Tuning an antibody Fv against the intersectin-1 PH domain

The target is the PH domain of human intersectin-1: KFLHSGKLYKAKSNKELYGFLFNDFLLLTQITKPLGSSGTDKVFSPKSNLQYKMYKTPIFLNEVLVKLPTDPSGDEPIFHISHIDRVYTLRAESINERTAWVQKIKAASE

The starting antibody Fv is: VH: EVQLVESGGGLVQPGGSLRLSCAASGFTFSNATMNWVRQAPGKGLEWVGQIKSKLYFSTTHYAESVKGRFTISRDDSKNSLYLQMNSLKTEDTAVYYCARIDKLLPPGLYWGQGTTVTVSS VL: DIVMTQTPLSLSVTPGQPASISCKSSQSDDDDIDDDDLNWVLQKPGQSPQRLIYELDDRDSGVPDRFSGSGSGTDFTLKISRVEAEDVGVYYCMQDDDRWTFGQGTKLEIK

Predicted structure:
Amino acid sequence: KFLHSGKLYKAKSNKELYGFLFNDFLLLTQITKPLGSSGTDKVFSPKSNLQYKMYKTPIFLNEVLVKLPTDPSGDEPIFHISHIDRVYTLRAESINERTAWVQKIKAASE
Amino acid sequence: EVQLVESGGGLVQPGGSLRLSCAASGFTFSNATMNWVRQAPGKGLEWVGQIKSKLYFSTTHYAESVKGRFTISRDDSKNSLYLQMNSLKTEDTAVYYCARIDKLLPPGLYWGQGTTVTVSS
Amino acid sequence: DIVMTQTPLSLSVTPGQPASISCKSSQSDDDDIDDDDLNWVLQKPGQSPQRLIYELDDRDSGVPDRFSGSGSGTDFTLKISRVEAEDVGVYYCMQDDDRWTFGQGTKLEIK
Repeated sequence: KFLHSGKLYKAKSNKELYGFLFNDFLLLTQITKPLGSSGTDKVFSPKSNLQYKMYKTPIFLNEVLVKLPTDPSGDEPIFHISHIDRVYTLRAESINERTAWVQKIKAASE
Repeated sequence: EVQLVESGGGLVQPGGSLRLSCAASGFTFSNATMNWVRQAPGKGLEWVGQIKSKLYFSTTHYAESVKGRFTISRDDSKNSLYLQMNSLKTEDTAVYYCARIDKLLPPGLYWGQGTTVTVSS
Repeated sequence: DIVMTQTPLSLSVTPGQPASISCKSSQSDDDDIDDDDLNWVLQKPGQSPQRLIYELDDRDSGVPDRFSGSGSGTDFTLKISRVEAEDVGVYYCMQDDDRWTFGQGTKLEIK
């Protein structure tokens, strides 16, 4: 069951990701666009032409802890997803979106 | 503290078989993806293969050079990783390392001391 | 499969001089190695490999600040600002995205 999606960024490299949250896993992806027009840029990029490439294998939520940084009052909307033996350090587009991501991931991992 | 100890190396003839073991401690072994890496004499490091954690169904992946001949397995109750090597060739002569990467905070890359396999007539 | 190509394969450096090692990943249409998965490993003579740099540019514990990593996309660099005698060994770039890939190694020697 789909729960939430949106842009996320790797906090260090600033790599742009697109997250899809389901009730049992989180999928992190990268948006790809075809470069079809040589010498001219199209103003329109219909969403139906976008493709998503998997960034990493799915993050199964039954083994996830979501954490805020030590100083949650900082102005960067960063959060951590600790899964098995890897931590994903991610930046949301805003503090409100970080709150939404953290709350929804926590709820889904229960 | 994390420890990885390889064993089972030795001298074996071409076409023979050998089984390597890696004893792990200091971390939750059942949660870890474990890797085998080898180094032939005077050569660089070569990834051999991996076995994922139980959450990912302990699926295995292998370098093309060993696929079909080597099998990686694990026994989480014994905190042990295994490499079964069959149809050995002289080019399999190497030091074999058990290795693990941990991307927690702080992250770590852990190696054993290695065990030497010599394939020679 | 990704191939990582190091240059040079061998360096001979006067002590106190800088050194630079390049690592480039192979590509087809979709060629980004995750910068966060890029490591540099040093194998000193007679020893097991030890990590120097993780996540592109973070130094491992105890690694002197004369070592630095950088890069993006498919091009990565390890720099040693002032080479010392203890820096002798073989340096590997390594990515650990699911399947591991090592470069061929760069042997650093003292002139």

The site combines basic residues (K10, K12, K56, R86), hydrophobic ones (F60, I84, V87) and the acidic D85. Antibody residues always carry VH or VL, unprefixed residues belong to the target, and numbering is sequential along each chain. All structures and outcomes here come from computation, not measurement.

What happens with VH K52R, VH L55I and VH D102T together? The original leucine rests on F60 and I84, while the lysine grazes T57 and the aspartate grazes D85. The modelled interface deteriorates slightly, so the starting design stays. VH T102 hydrogen-bonds to the D85 backbone, but VH I55 trades I84 for E63, and VH N31 also leaves I84. The lost packing may outweigh the new bond.

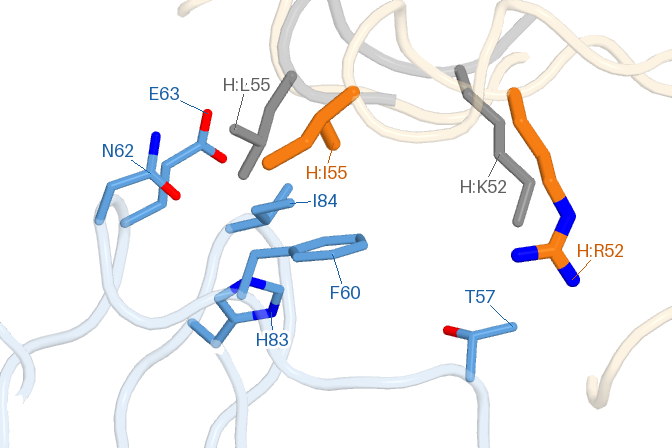
VH L55I and VH K52R near T57, F60 and I84, with old side chains gray, new ones orange and target residues blue. Only one of the repeated predictions is pictured each time, with dashes for its possible hydrogen bonds; only those that persist from model to model count as bonds in the text.

How does VL D34Y fare, replacing an aspartate that touches and hydrogen-bonds to Y55? This variant is expected to be a much weaker binder. It cannot be placed reliably on the target, so contacts offer no explanation.

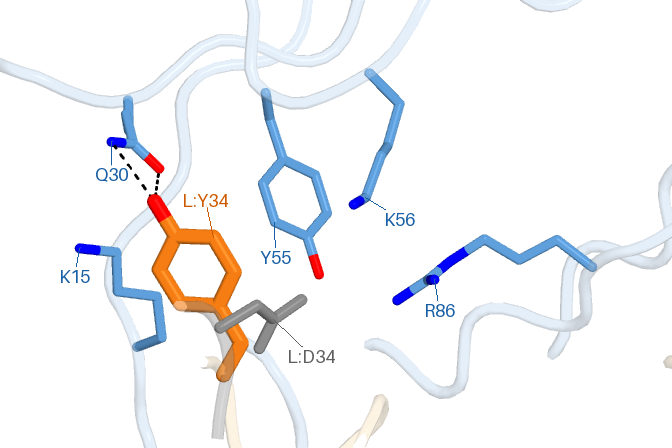
VL D34Y near K15, Y55, K56 and R86.

What about VH K103F, VL D36I and VL Y54E? The lysine lies against R86 and pairs its backbone with those of D85 and V87, the aspartate forms a salt bridge with K10, and the tyrosine has no stable partner. The modelled interface deteriorates. The antibody shifts, with VH F103 covering I84 through V87 and bonding to the I84 backbone. The K10 bridge disappears, as does one between VH R100 and D85. These losses may contribute, though no mutation is isolated.

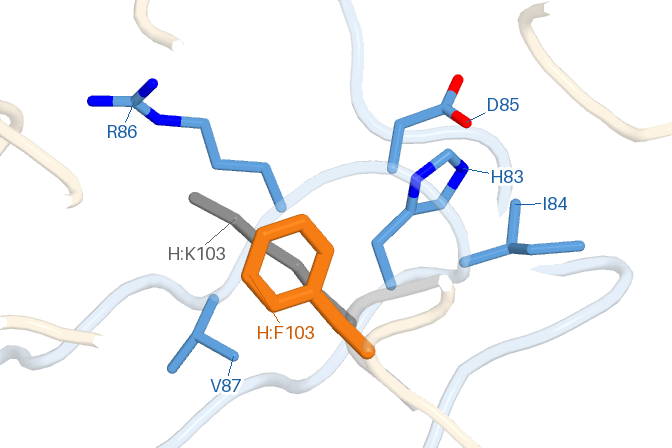
VH K103F beside H83 through V87, with the old binder laid onto the new pose.

What follows from VH T33K and VH R100N? The threonine only brushes D85, whereas the arginine forms a salt bridge with it. The modelled interface is essentially unchanged, and neither mutation is kept. VH K33 hardly reaches D85 and VH N100 has no lasting contact, suggesting that this bridge is dispensable.

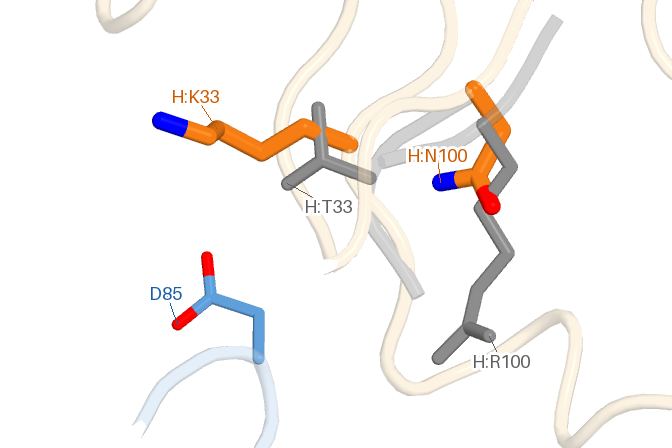
VH T33K and VH R100N around D85.

What does VH L104K do to a position that leans on D85 and R86? The modelled interface improves slightly, making this the best design so far. The lysine keeps both contacts and adds I84 and V87, perhaps because its long hydrocarbon stem can lie along more of the surface.

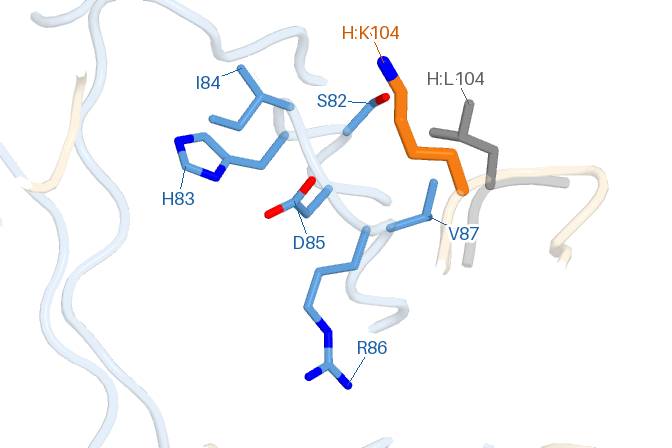
VH L104K beside S82 through V87.

Suppose VH K104L restores the leucine while VL D35I is added? The lysine spans I84 through V87, and the aspartate touches S13. The variant is expected to be a slightly stronger binder, and both mutations carry forward. VH L104 returns to D85 and R86, while VL I35 contacts K12 as well as S13. As the only difference from the start, VL D35I accounts for the net gain, plausibly through nonpolar contact with the stem of K12.

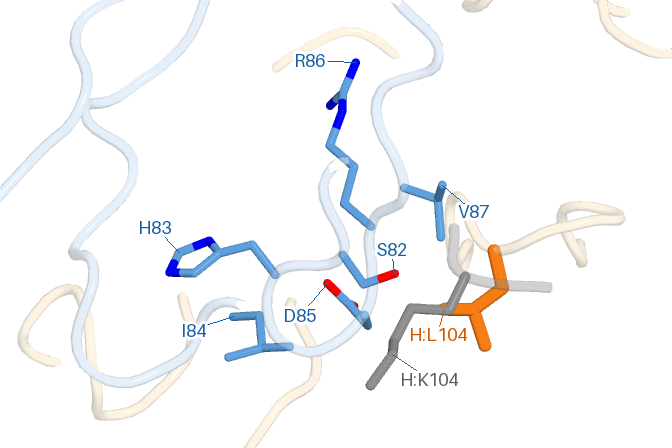
VH K104L beside S82 through V87.

How do VH K103Y and VL D29E compare with that design? The lysine touches R86 and makes backbone bonds to D85 and V87, while the aspartate skims S38. Predicted binding is about the same, so neither is adopted. In a shifted pose, VH Y103 covers I84 through V87 and bonds to the I84 backbone. New hydrogen bonds join VH N31 to E63 and VH T33 to D85, but packing lost by VH N31, VH L104 and VH L105 may cancel them.

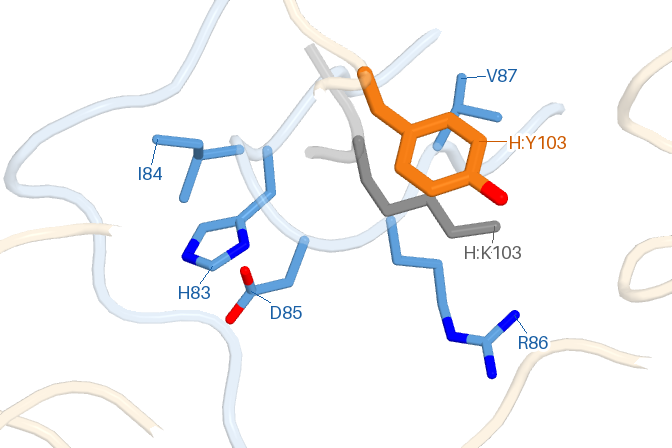
VH K103Y beside H83 through V87, with the old binder overlaid on the new pose.

And if VH K103Y comes with VH K52R and VL D58N? Beforehand, VH K103 holds D85 through V87, VH K52 has no regular partner, and VL D58 forms a salt bridge with K12. The modelled interface holds level, and the best design so far stands. The pose shifts with a similar exchange of contacts. VH R52 gains a hydrogen bond to T57 and a salt bridge to D85, while VL N58 keeps only a hydrogen bond to K12, so gains and losses seem to balance.

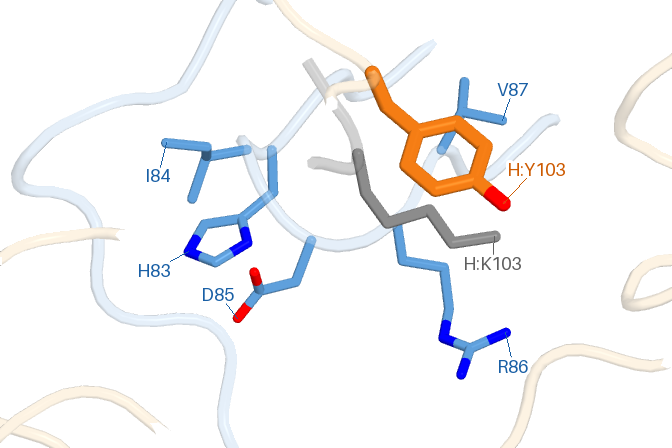
VH K103Y near I84, D85 and R86, with the old binder laid onto the new pose.

What does VH L55I do alone, where leucine sits against F60 and I84? Expected binding hardly changes, and the leucine stays. Isoleucine keeps both partners and adds E63, so the two similarly sized hydrophobic residues appear interchangeable in this setting.

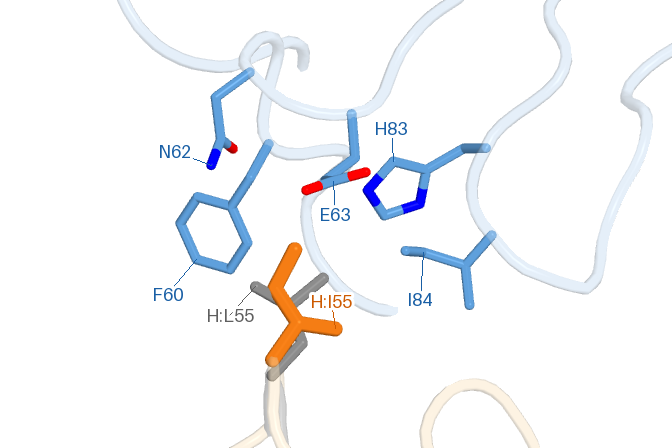
VH L55I near F60, E63 and I84.

What comes of combining VH K52R, VH L55I and VH K103Y? The first position has no stable contact, the second touches F60 and I84, and the third holds D85 through V87. The modelled interface is much as before, and nothing carries forward. VH R52 reaches T57 and D85, VH Y103 bonds to the I84 backbone, and VH I55 retains only F60. The shifted pose again seems to swap contacts of similar worth.

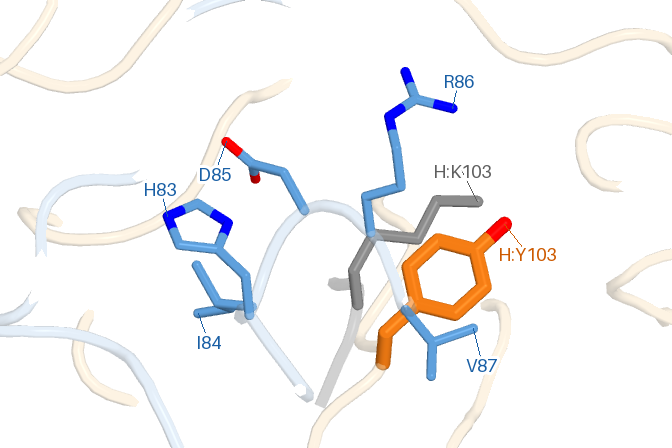
VH K103Y alongside H83 through V87, with the old binder superimposed on the new pose.

What if VH L55I and VH K103Y are joined by VH P106K instead? The leucine touches F60 and I84, the lysine holds D85 through V87, and the proline has no consistent partner. The modelled interface improves, and all three mutations enter the best design so far. The pose shifts, with VH Y103 across I84 through V87 and VH I55 on F60. Hydrogen bonds link VH N31 to E63, VH T33 to D85 and VH Y56 to the F60 backbone. VH K106 makes no lasting contact, so any effect is probably indirect: removing proline may let the loop settle around the tyrosine.

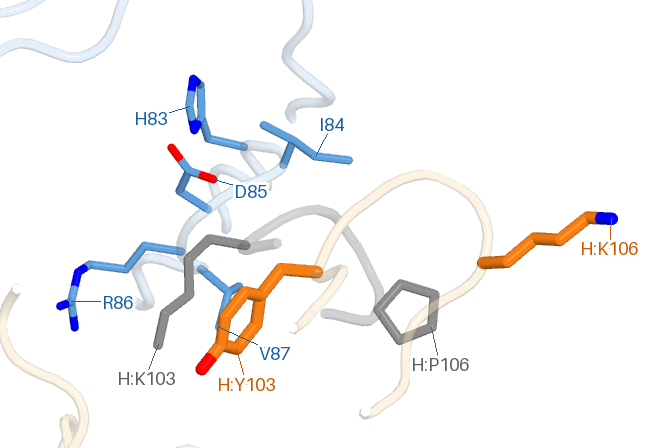
VH K103Y and VH P106K with H83 through V87, the old binder laid onto the new pose.

How does VH T33H affect a position that hydrogen-bonds to D85? The variant is expected to be a weaker binder. Histidine keeps that bond and presses against D85, but VH Y56 loses its hold on H83 and its bond to the F60 backbone. The larger ring may disturb the neighbouring loop.

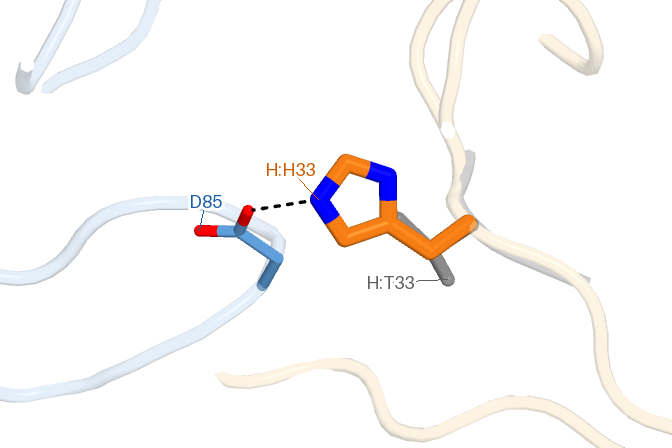
VH T33H beside D85.

What happens on reverting with VH I55L and VH Y103K? The isoleucine touches F60, and the tyrosine covers I84 through V87. The modelled interface deteriorates sharply. VH K103 keeps the backbone bond to I84 but no longer nestles against it, VH L105 also leaves I84, and VH N31 loses its bond to E63, which VH L55 now touches. VH P106K is therefore insufficient alone. Since VH L55I was neutral by itself, the likeliest reading is that VH Y103 and VH K106 work together.

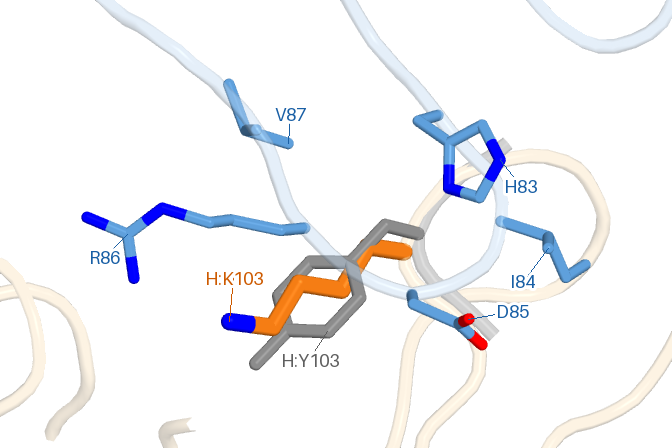
VH Y103K beside H83 through V87.

What is the effect of VH Y56L, VL D34E and VL D97L? The tyrosine lies against T57, F60 and H83, hydrogen-bonding to H83 and the P58 and F60 backbones. VL D34 bonds to Y55, and VL D97 pairs with K56. A weaker binder is expected. VH L56 still touches T57 and F60 but makes none of those hydrogen bonds, and VL L97 gives up the K56 salt bridge. These losses probably outweigh new bridges from VL E34 to K10 and K15.

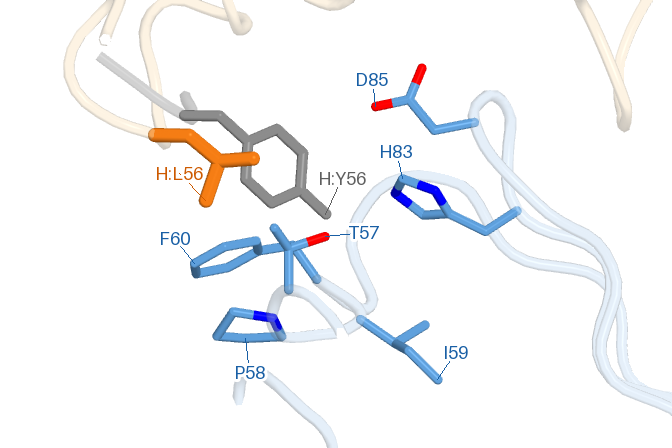
VH Y56L near T57, P58, F60 and H83.

How do VL D36Y and VL E55W fare? The aspartate forms a salt bridge with K10, while the glutamate forms one with K12, touches V87 and hydrogen-bonds to T89. The modelled interface deteriorates greatly. VL Y36 reaches K12 and T89, VL W55 keeps only V87, and both bridges vanish. Bulky neutral rings seem a poor match for this basic patch, although their separate effects are unknown.

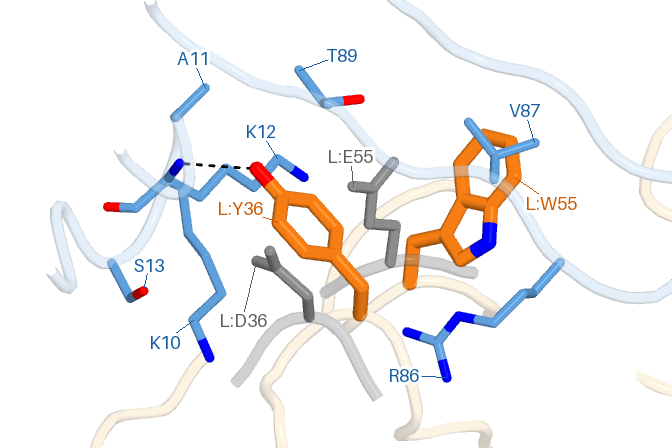
VL E55W and VL D36Y near K10, K12, V87 and T89.

What do VH K52R and VH D102T bring, where the lysine has no firm contact and the aspartate just brushes I84? The variant is expected to be a weaker binder. VH R52 engages T57 and D85, and VH T102 bonds to the I84 backbone, yet VH Y103 and VH L105 lose their packing against I84. Both variants containing VH D102T give up some I84 packing, which may matter more than the added bonds.

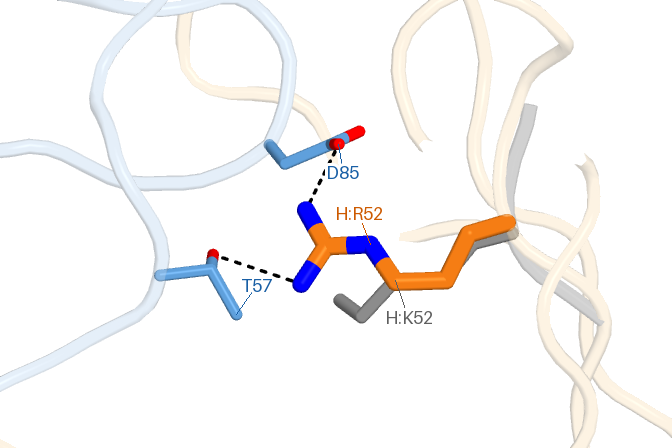
VH K52R near T57 and D85.

The best design overall carries VH L55I, VH K103Y, VH P106K and VL D35I. It is expected to be a much stronger binder than the start, with moderate confidence in its modelled interface. Its sequence is: VH: EVQLVESGGGLVQPGGSLRLSCAASGFTFSNATMNWVRQAPGKGLEWVGQIKSKIYFSTTHYAESVKGRFTISRDDSKNSLYLQMNSLKTEDTAVYYCARIDYLLKPGLYWGQGTTVTVSS VL: DIVMTQTPLSLSVTPGQPASISCKSSQSDDDDIDIDDLNWVLQKPGQSPQRLIYELDDRDSGVPDRFSGSGSGTDFTLKISRVEAEDVGVYYCMQDDDRWTFGQGTKLEIK

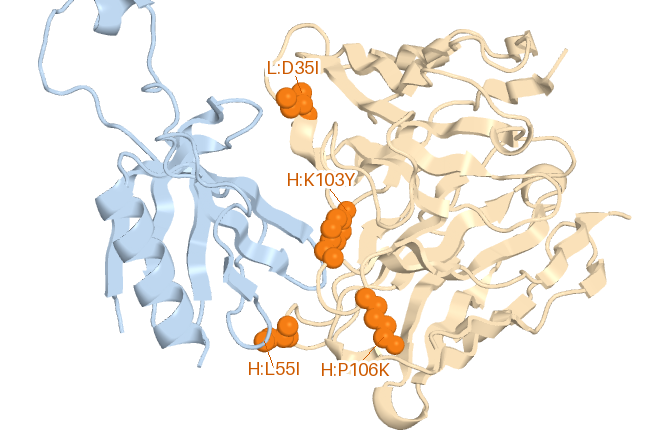
The whole final complex, with the target pale blue, the binder pale orange and side chains that differ from the start as orange spheres.

The predictions favor VH loops that cover F60 and the stretch from I84 to V87. That means the aromatic VH Y103 accompanied by VH K106, hydrophobic residues such as VH I55, VH L104 and VH L105, and VH Y56 for both packing and hydrogen bonds. The small polar VH N31 and VH T33 suit E63 and D85.

On VL, they favor acids facing the basic residues: VL D36 for K10, VL E55, VL D57 and VL D58 for K12, VL D37 for K56 and R86, and VL D97 for K56. The hydrophobic VL I35 is a modestly helpful exception. They disfavor VL D34Y, VH T33H, and combinations that replace VL salt bridges with hydrophobic bulk or trade I84 packing for extra polar bonds.